The starting design is a 68-residue minibinder modelled against a hydrolase from Lactococcus lactis subsp. cremoris.

Target sequence: MIFVFDLDGTISFDGKSISLELLESLTELSLKNQLIFASARPIRDMLPLLSAFPKELLIGGNGSIARNKQQQIEIVQPISAHDFLLIKKIITDQDLDYLVDSDWNYALLNRDEERAQINDKIDQCHLAKNVSLSEIDRAIKCNLLNPQSEIILHELKKLNLEIVRLKKRKVLI

Starting binder sequence: MARRMTYYDSDGDQRVEVVLKNGRLKITIYDRDGVSTYYFPPNISVGEYNGEPVFFLHSDDDDDDYPF

The two are predicted to dock like this:
């Protein structure tokens, strides 16, 4: 049978590890069943938690990116080039902070000193590079930080993208 | 009384029993090799793919220690 596990809040509660008890259960289950791991995280940030599962399918970025059973990263549903240009214009016009993920590297700008600890949770194992936003060609996920304007929400709804408003007043695309 | 749900694969060779007990999800699998029991955090949804049950283990919380 097939078992699909979310990561954060389901099998990991510290953002860094899976408990030994859960890891043993998952490993035993995997011997006779297919496991799939799903997350809002890009594949880059799923890998450190899932080192015990090198051949399992990983679904990241809320379905926008995957790691197949041959350990190859596949972009499934990137943000369209048109929509990404519009998002970058909103970022510039509103002077927003952001986290933009490509298939591996990312562009992070977070000027909020009260939330600086968030930066340490992105690419914790230093597997990739924080690059400039202009170096991101294909975005698989965009987080707009500190969006306090109904104007921003209105402009984002025009893009017909899935918009998720999370705790700490951020918008996920 | 504990809530119990039972699911079968398309061939009827496996039976999966799902019970919420004491704030833990107990999954019991009955097959030709015997009986296996697993414990997970609560919250499960069950879907179907090609006539087979698919078990989704998820959280009601949107985030904890990962910010995005």

Binder Phe55 and Leu57 pair through backbone hydrogen bonds with the target's first strand, at Ile2, Val4 and Asp6. Binder Tyr38 and Phe40 lie against the target helix carrying Ser25 and Leu29, while the binder's acidic tail reaches target Lys121 and Lys170. All structures and effects on binding described here are computed, not measured.

Each design is built from the best one so far, called the reference, and compared with it. Replaced residues belong to the binder, and the residues they touch belong to the target.

The first design has glutamate in place of Asp9, which touches target Met1, and methionine in place of Phe56, which rests on Val4. The pair is predicted to impair binding greatly. Met56 still meets target Val4, but Glu9 only grazes Met1. Losing the aromatic ring may matter, although neither replacement is tested alone.

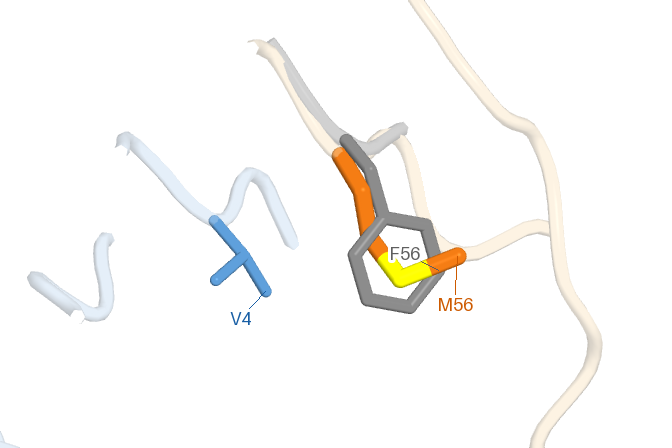
Methionine in place of Phe56 beside target Val4, with the old side chain gray, the new one orange and the target blue. In every panel, a dashed line is a polar contact in that particular model; the text goes by what most predictions agree on, which may be fewer bonds.

Lysine in place of Gln14, a loop residue that skims target Met1 and Asn33, comes with isoleucine in place of Phe56, over Val4. This is predicted to be very harmful. The binder has no reliable placement, possibly because isoleucine covers target Val4 less well than a broad ring.

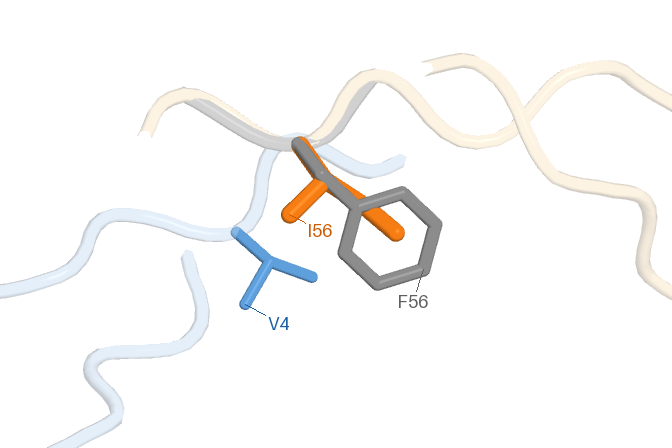
Isoleucine in place of Phe56, with target Val4.

Another design puts arginine in place of Tyr38, which lies on target Ser25, Glu28 and Leu29, and asparagine in place of Tyr39, which brushes Leu22 and Ser25. Binding is predicted to be severely impaired, and the pose becomes uncertain. Removing adjacent aromatic residues may weaken both the binder strand and its packing against the helix.

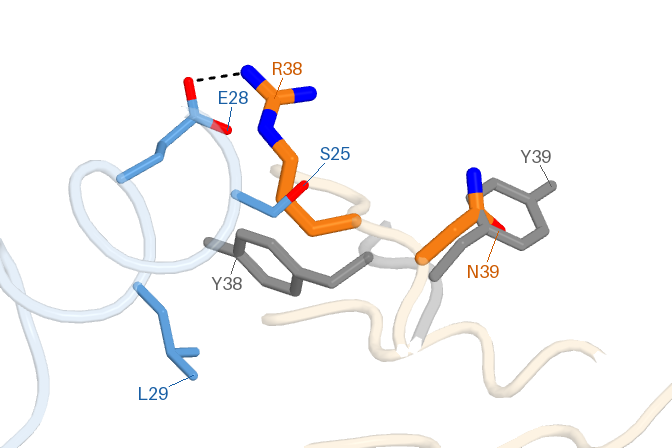
Arginine in place of Tyr38 and asparagine in place of Tyr39, with target Ser25, Glu28 and Leu29.

Isoleucine in place of Val54, against target Ile2, accompanies aspartate in place of the terminal Phe68, which sits among Leu99, Ile118, Ile122 and their neighbours. The combination is predicted to be harmless but no better, so the reference stands. Ile54 keeps its contact, and Asp68 forms a salt bridge with target Lys121, which may offset the lost hydrophobic packing.

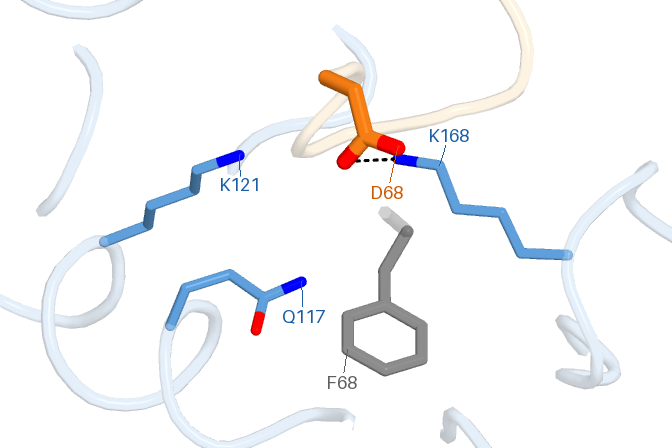
Aspartate in place of Phe68, with target Gln117, Lys121 and Lys168 and the old binder overlaid on the new pose.

Next come leucine in place of Ile27, which contacts target Phe3, and lysine in place of Val54, on Ile2. Together they are predicted to be highly harmful. No dependable pose emerges. A charge may suit the nonpolar target Ile2 poorly, and both replacements remove beta-branched residues that favor strands.

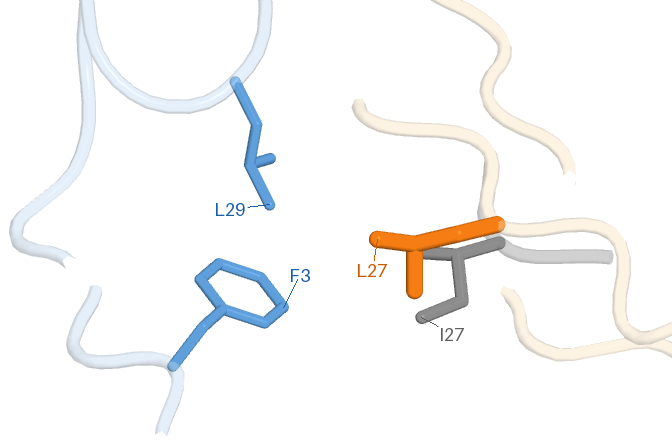
Leucine in place of Ile27, with target Phe3 and Leu29.

With isoleucine in place of Val16, on target Met1, and valine in place of Phe56, on Val4, binding is predicted to be impaired. Both residues keep their partners, so the contacts do not explain the decline. It fits a preference for phenylalanine at binder position 56, though each design that removes it also carries another replacement.

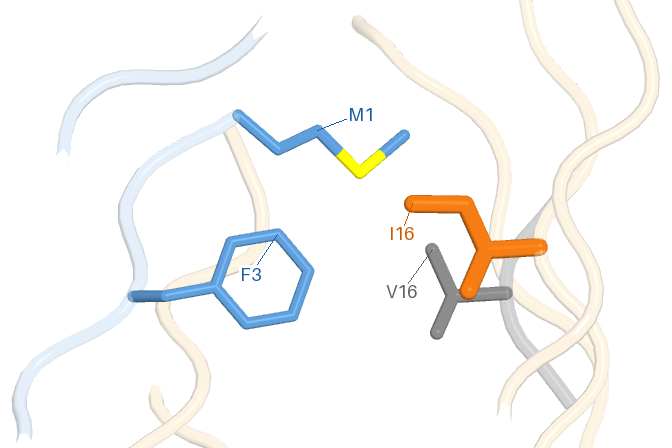
Isoleucine in place of Val16, with target Met1 and Phe3.

Tryptophan in place of Tyr38, on the target helix, is paired with serine in place of Asp65, a tail residue that touches Asp14 and makes a backbone hydrogen bond to Lys121. The predicted harm is large, and the binder cannot be placed with confidence. The indole may be too bulky for this helix surface, although the tail replacement could contribute.

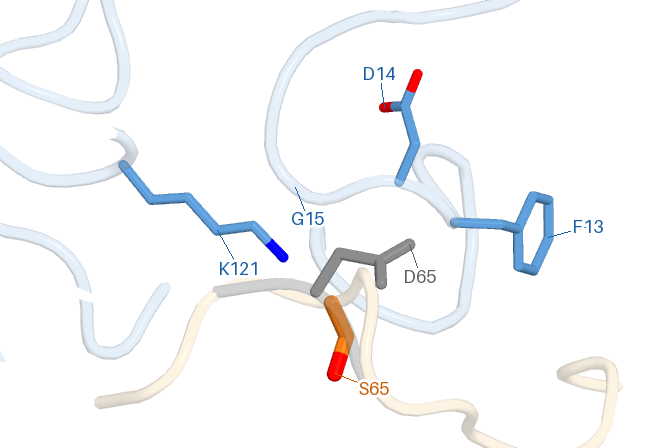
Serine in place of Asp65, with target Phe13, Asp14, Gly15 and Lys121.

The next design carries valine in place of Tyr38, again on the helix, and tyrosine in place of Ser59, which sits against target Gly9 and makes a backbone hydrogen bond to Thr10. It is predicted to impair binding sharply, leaving the pose unresolved. Valine may cover too little of the helix, while tyrosine may crowd the target loop.

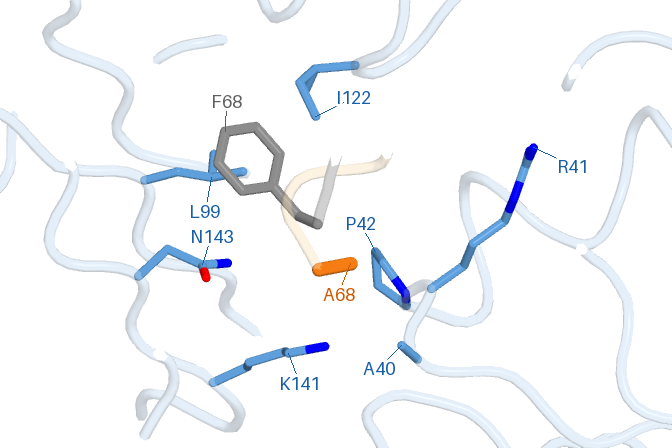
Tyrosine in place of Ser59, with target Asp8, Gly9, Thr10 and Phe13.

Alanine goes in place of both Pro53, which touches target Met1, and Phe68, in the hydrophobic patch around Ile122. This design is predicted to be harmful. Both alanines make only glancing contact. Since aspartate is tolerated at position 68, the cost may come from losing the proline, or from losing the ring without a compensating salt bridge.

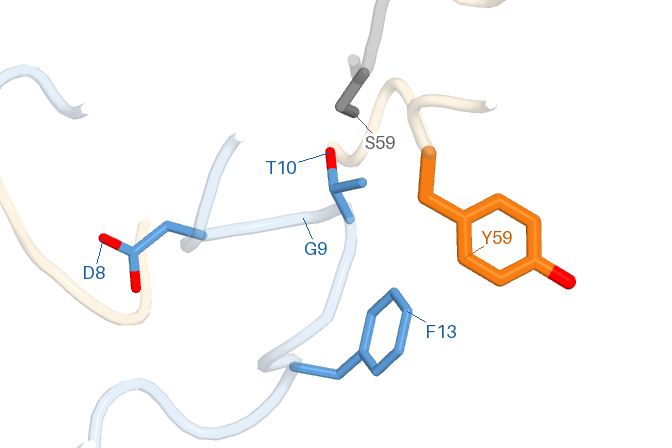
Alanine in place of Phe68, with target residues including Arg41, Leu99, Ile122 and Asn143.

Histidine in place of Arg24, the salt-bridge partner of target Glu21, joins methionine in place of Ile29, which rests on Phe3. The prediction is impaired binding. Met29 keeps target Phe3 and also reaches Asn33, but His24 makes no lasting contact. The lost charge pair or the more flexible methionine could be responsible.

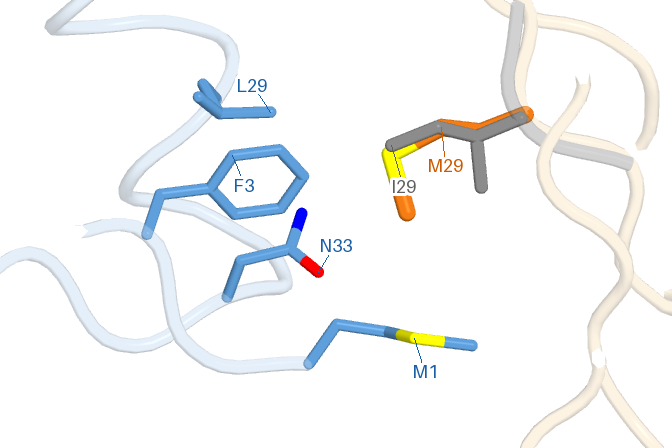
Methionine in place of Ile29, with target Met1, Phe3, Leu29 and Asn33.

Leucine in place of Phe55, which covers target Met1 and Phe3, is combined with lysine in place of Asp65, beside Asp14 and Lys121. The effect is predicted to be neutral, and neither is kept. Leu55 preserves the packing and strand pairing, suggesting that another nonpolar side chain can serve there. Lys65 retains the backbone bond to target Lys121 but leaves Asp14.

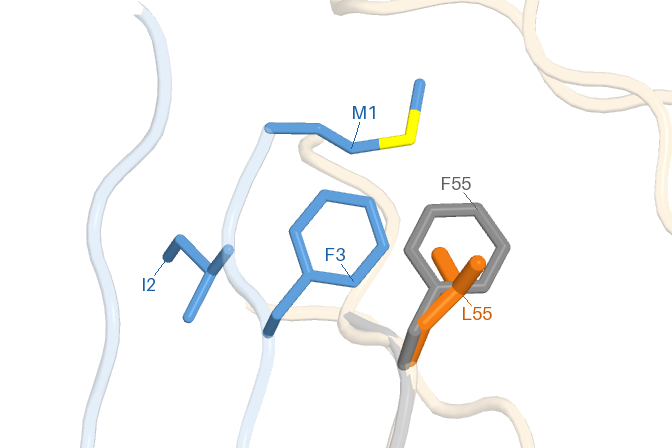
Leucine in place of Phe55, with target Met1, Ile2 and Phe3.

A further design has phenylalanine in place of Tyr38, on target Ser25, Glu28 and Leu29, and tyrosine in place of His58, which hardly reaches Asp6 and Thr10. It is predicted to improve binding and becomes the reference. Phe38 holds the same helix contacts, so the hydroxyl appears dispensable, and Tyr58 gains a backbone hydrogen bond to target Thr10. Either replacement could supply the benefit.

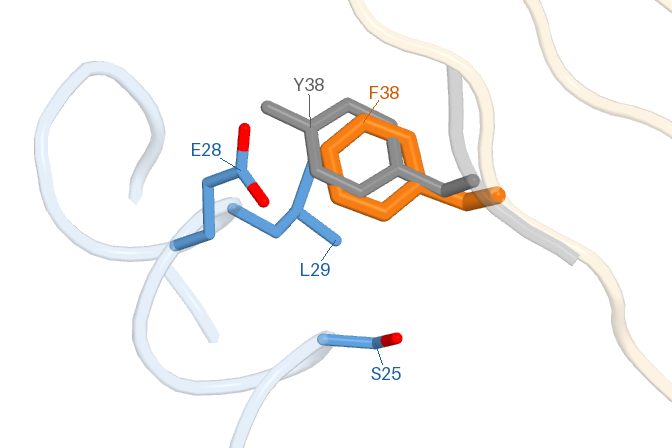
Phenylalanine in place of Tyr38, with target Ser25, Glu28 and Leu29.

Alanine in place of Pro42 and phenylalanine in place of Asp64 alter loop positions that lack stable contact with the target. The pair is predicted to be helpful, and both join the reference. Phe64 settles against target Gly9 and Phe13, while Ala42 just brushes Thr10. Binder Ser59 and Gln14 gain hydrogen bonds to target Gly9 and Asn33, respectively, although binder Tyr58 and Asp65 lose theirs. The new aromatic packing is a plausible cause, but it is not isolated.

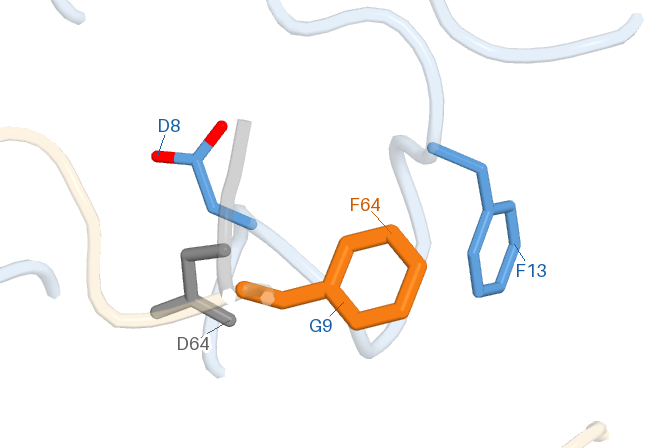
Phenylalanine in place of Asp64, with target Asp8, Gly9 and Phe13.

Leucine in place of Asp33, which forms a salt bridge with target Lys32, comes with serine in place of Leu57, which pairs with the target strand and contacts Phe5. Binding is predicted to be greatly impaired, with no trustworthy pose. Leucine cannot keep the charge pair, and serine probably leaves target Phe5 poorly covered.

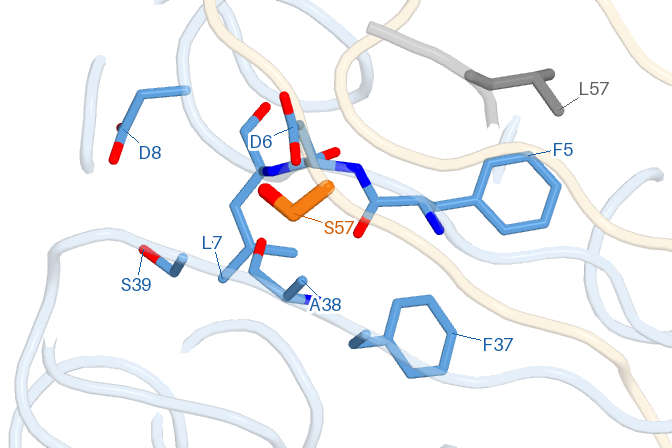
Serine in place of Leu57, overlaid on the earlier design's pose, with target residues including Phe5, Asp6 and Leu7.

Tyrosine in place of Phe55, over target Met1 and Phe3, accompanies threonine in place of Ser59, which now hydrogen bonds to the Gly9 backbone. These replacements are predicted to be harmful. Tyr55 keeps its contacts, but Thr59 loses that bond, and binder Asp9 and Pro53 lose their packing against target Met1. The added methyl may fit the loop poorly, or the added hydroxyl may disturb its surroundings.

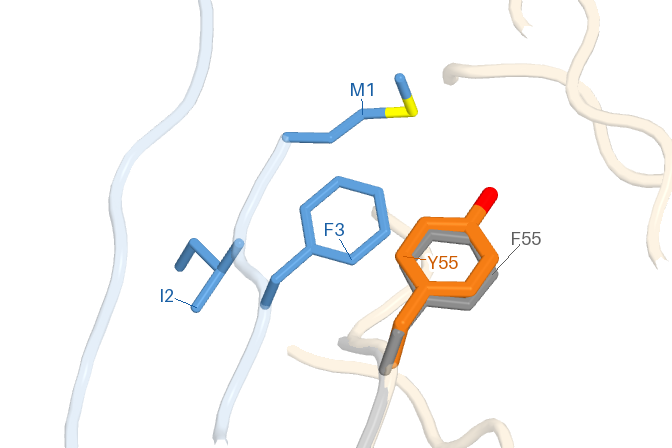
Tyrosine in place of Phe55, with target Met1, Ile2 and Phe3.

Tryptophan in place of Asp9, on target Met1, is tried with threonine in place of Ile29, now only lightly touching Phe3, Leu29 and Asn33. The design is predicted to impair binding. Trp9 still meets target Met1, Thr29 has no consistent contact, and binder Gln14 loses its bond to target Asn33. A smaller, polar residue may suit this mostly nonpolar site poorly, though the bulky tryptophan could also matter.

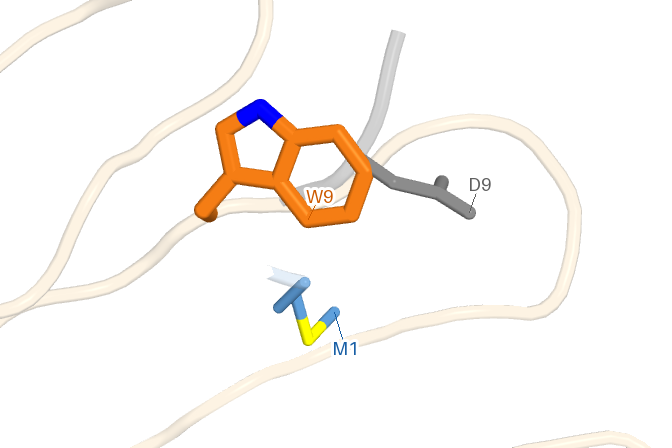
Tryptophan in place of Asp9, with target Met1 and the old binder overlaid on the new pose.

The best design overall carries Phe38, Ala42, Tyr58 and Phe64, and is predicted to bind far better than the starting design.

Final binder sequence: MARRMTYYDSDGDQRVEVVLKNGRLKITIYDRDGVSTFYFPANISVGEYNGEPVFFLYSDDDDFDYPF

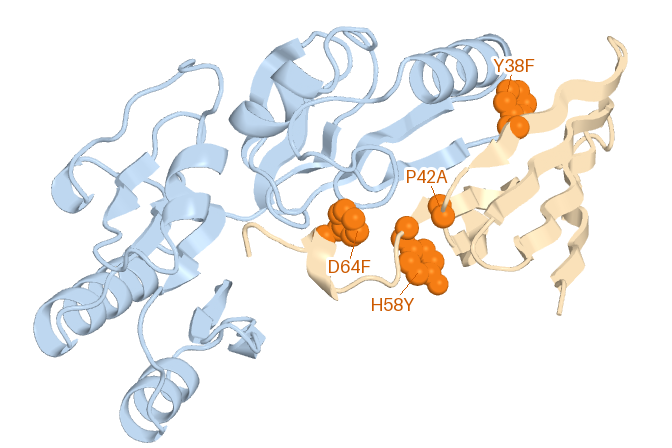
The final complex, with the target pale blue, the binder pale orange and side chains that differ from the start as orange spheres.

The predictions favor a binder that pairs with the target's first strand and covers it with nonpolar side chains: valine or isoleucine at binder position 54, phenylalanine or leucine at 55, phenylalanine at 56 and leucine at 57, supported by Val16, Ile27 and Pro53. Against the target helix they favor phenylalanines at binder positions 38 and 40, with aspartates at 31 and 33 facing target Lys32. Near target Gly9 and Phe13, the preferred design offers a small hydrogen-bonding serine at 59 and an aromatic ring at 64. The end of the binder tail appears more tolerant, and Phe68 is no longer a steady contact in the final model.

Because the replacements come in pairs, individual cautions remain inferences. The predictions argue against charged or small polar residues at binder positions 54 and 57, loss of the ring at 56, anything larger than serine at 59, and arginine, valine or tryptophan at 38.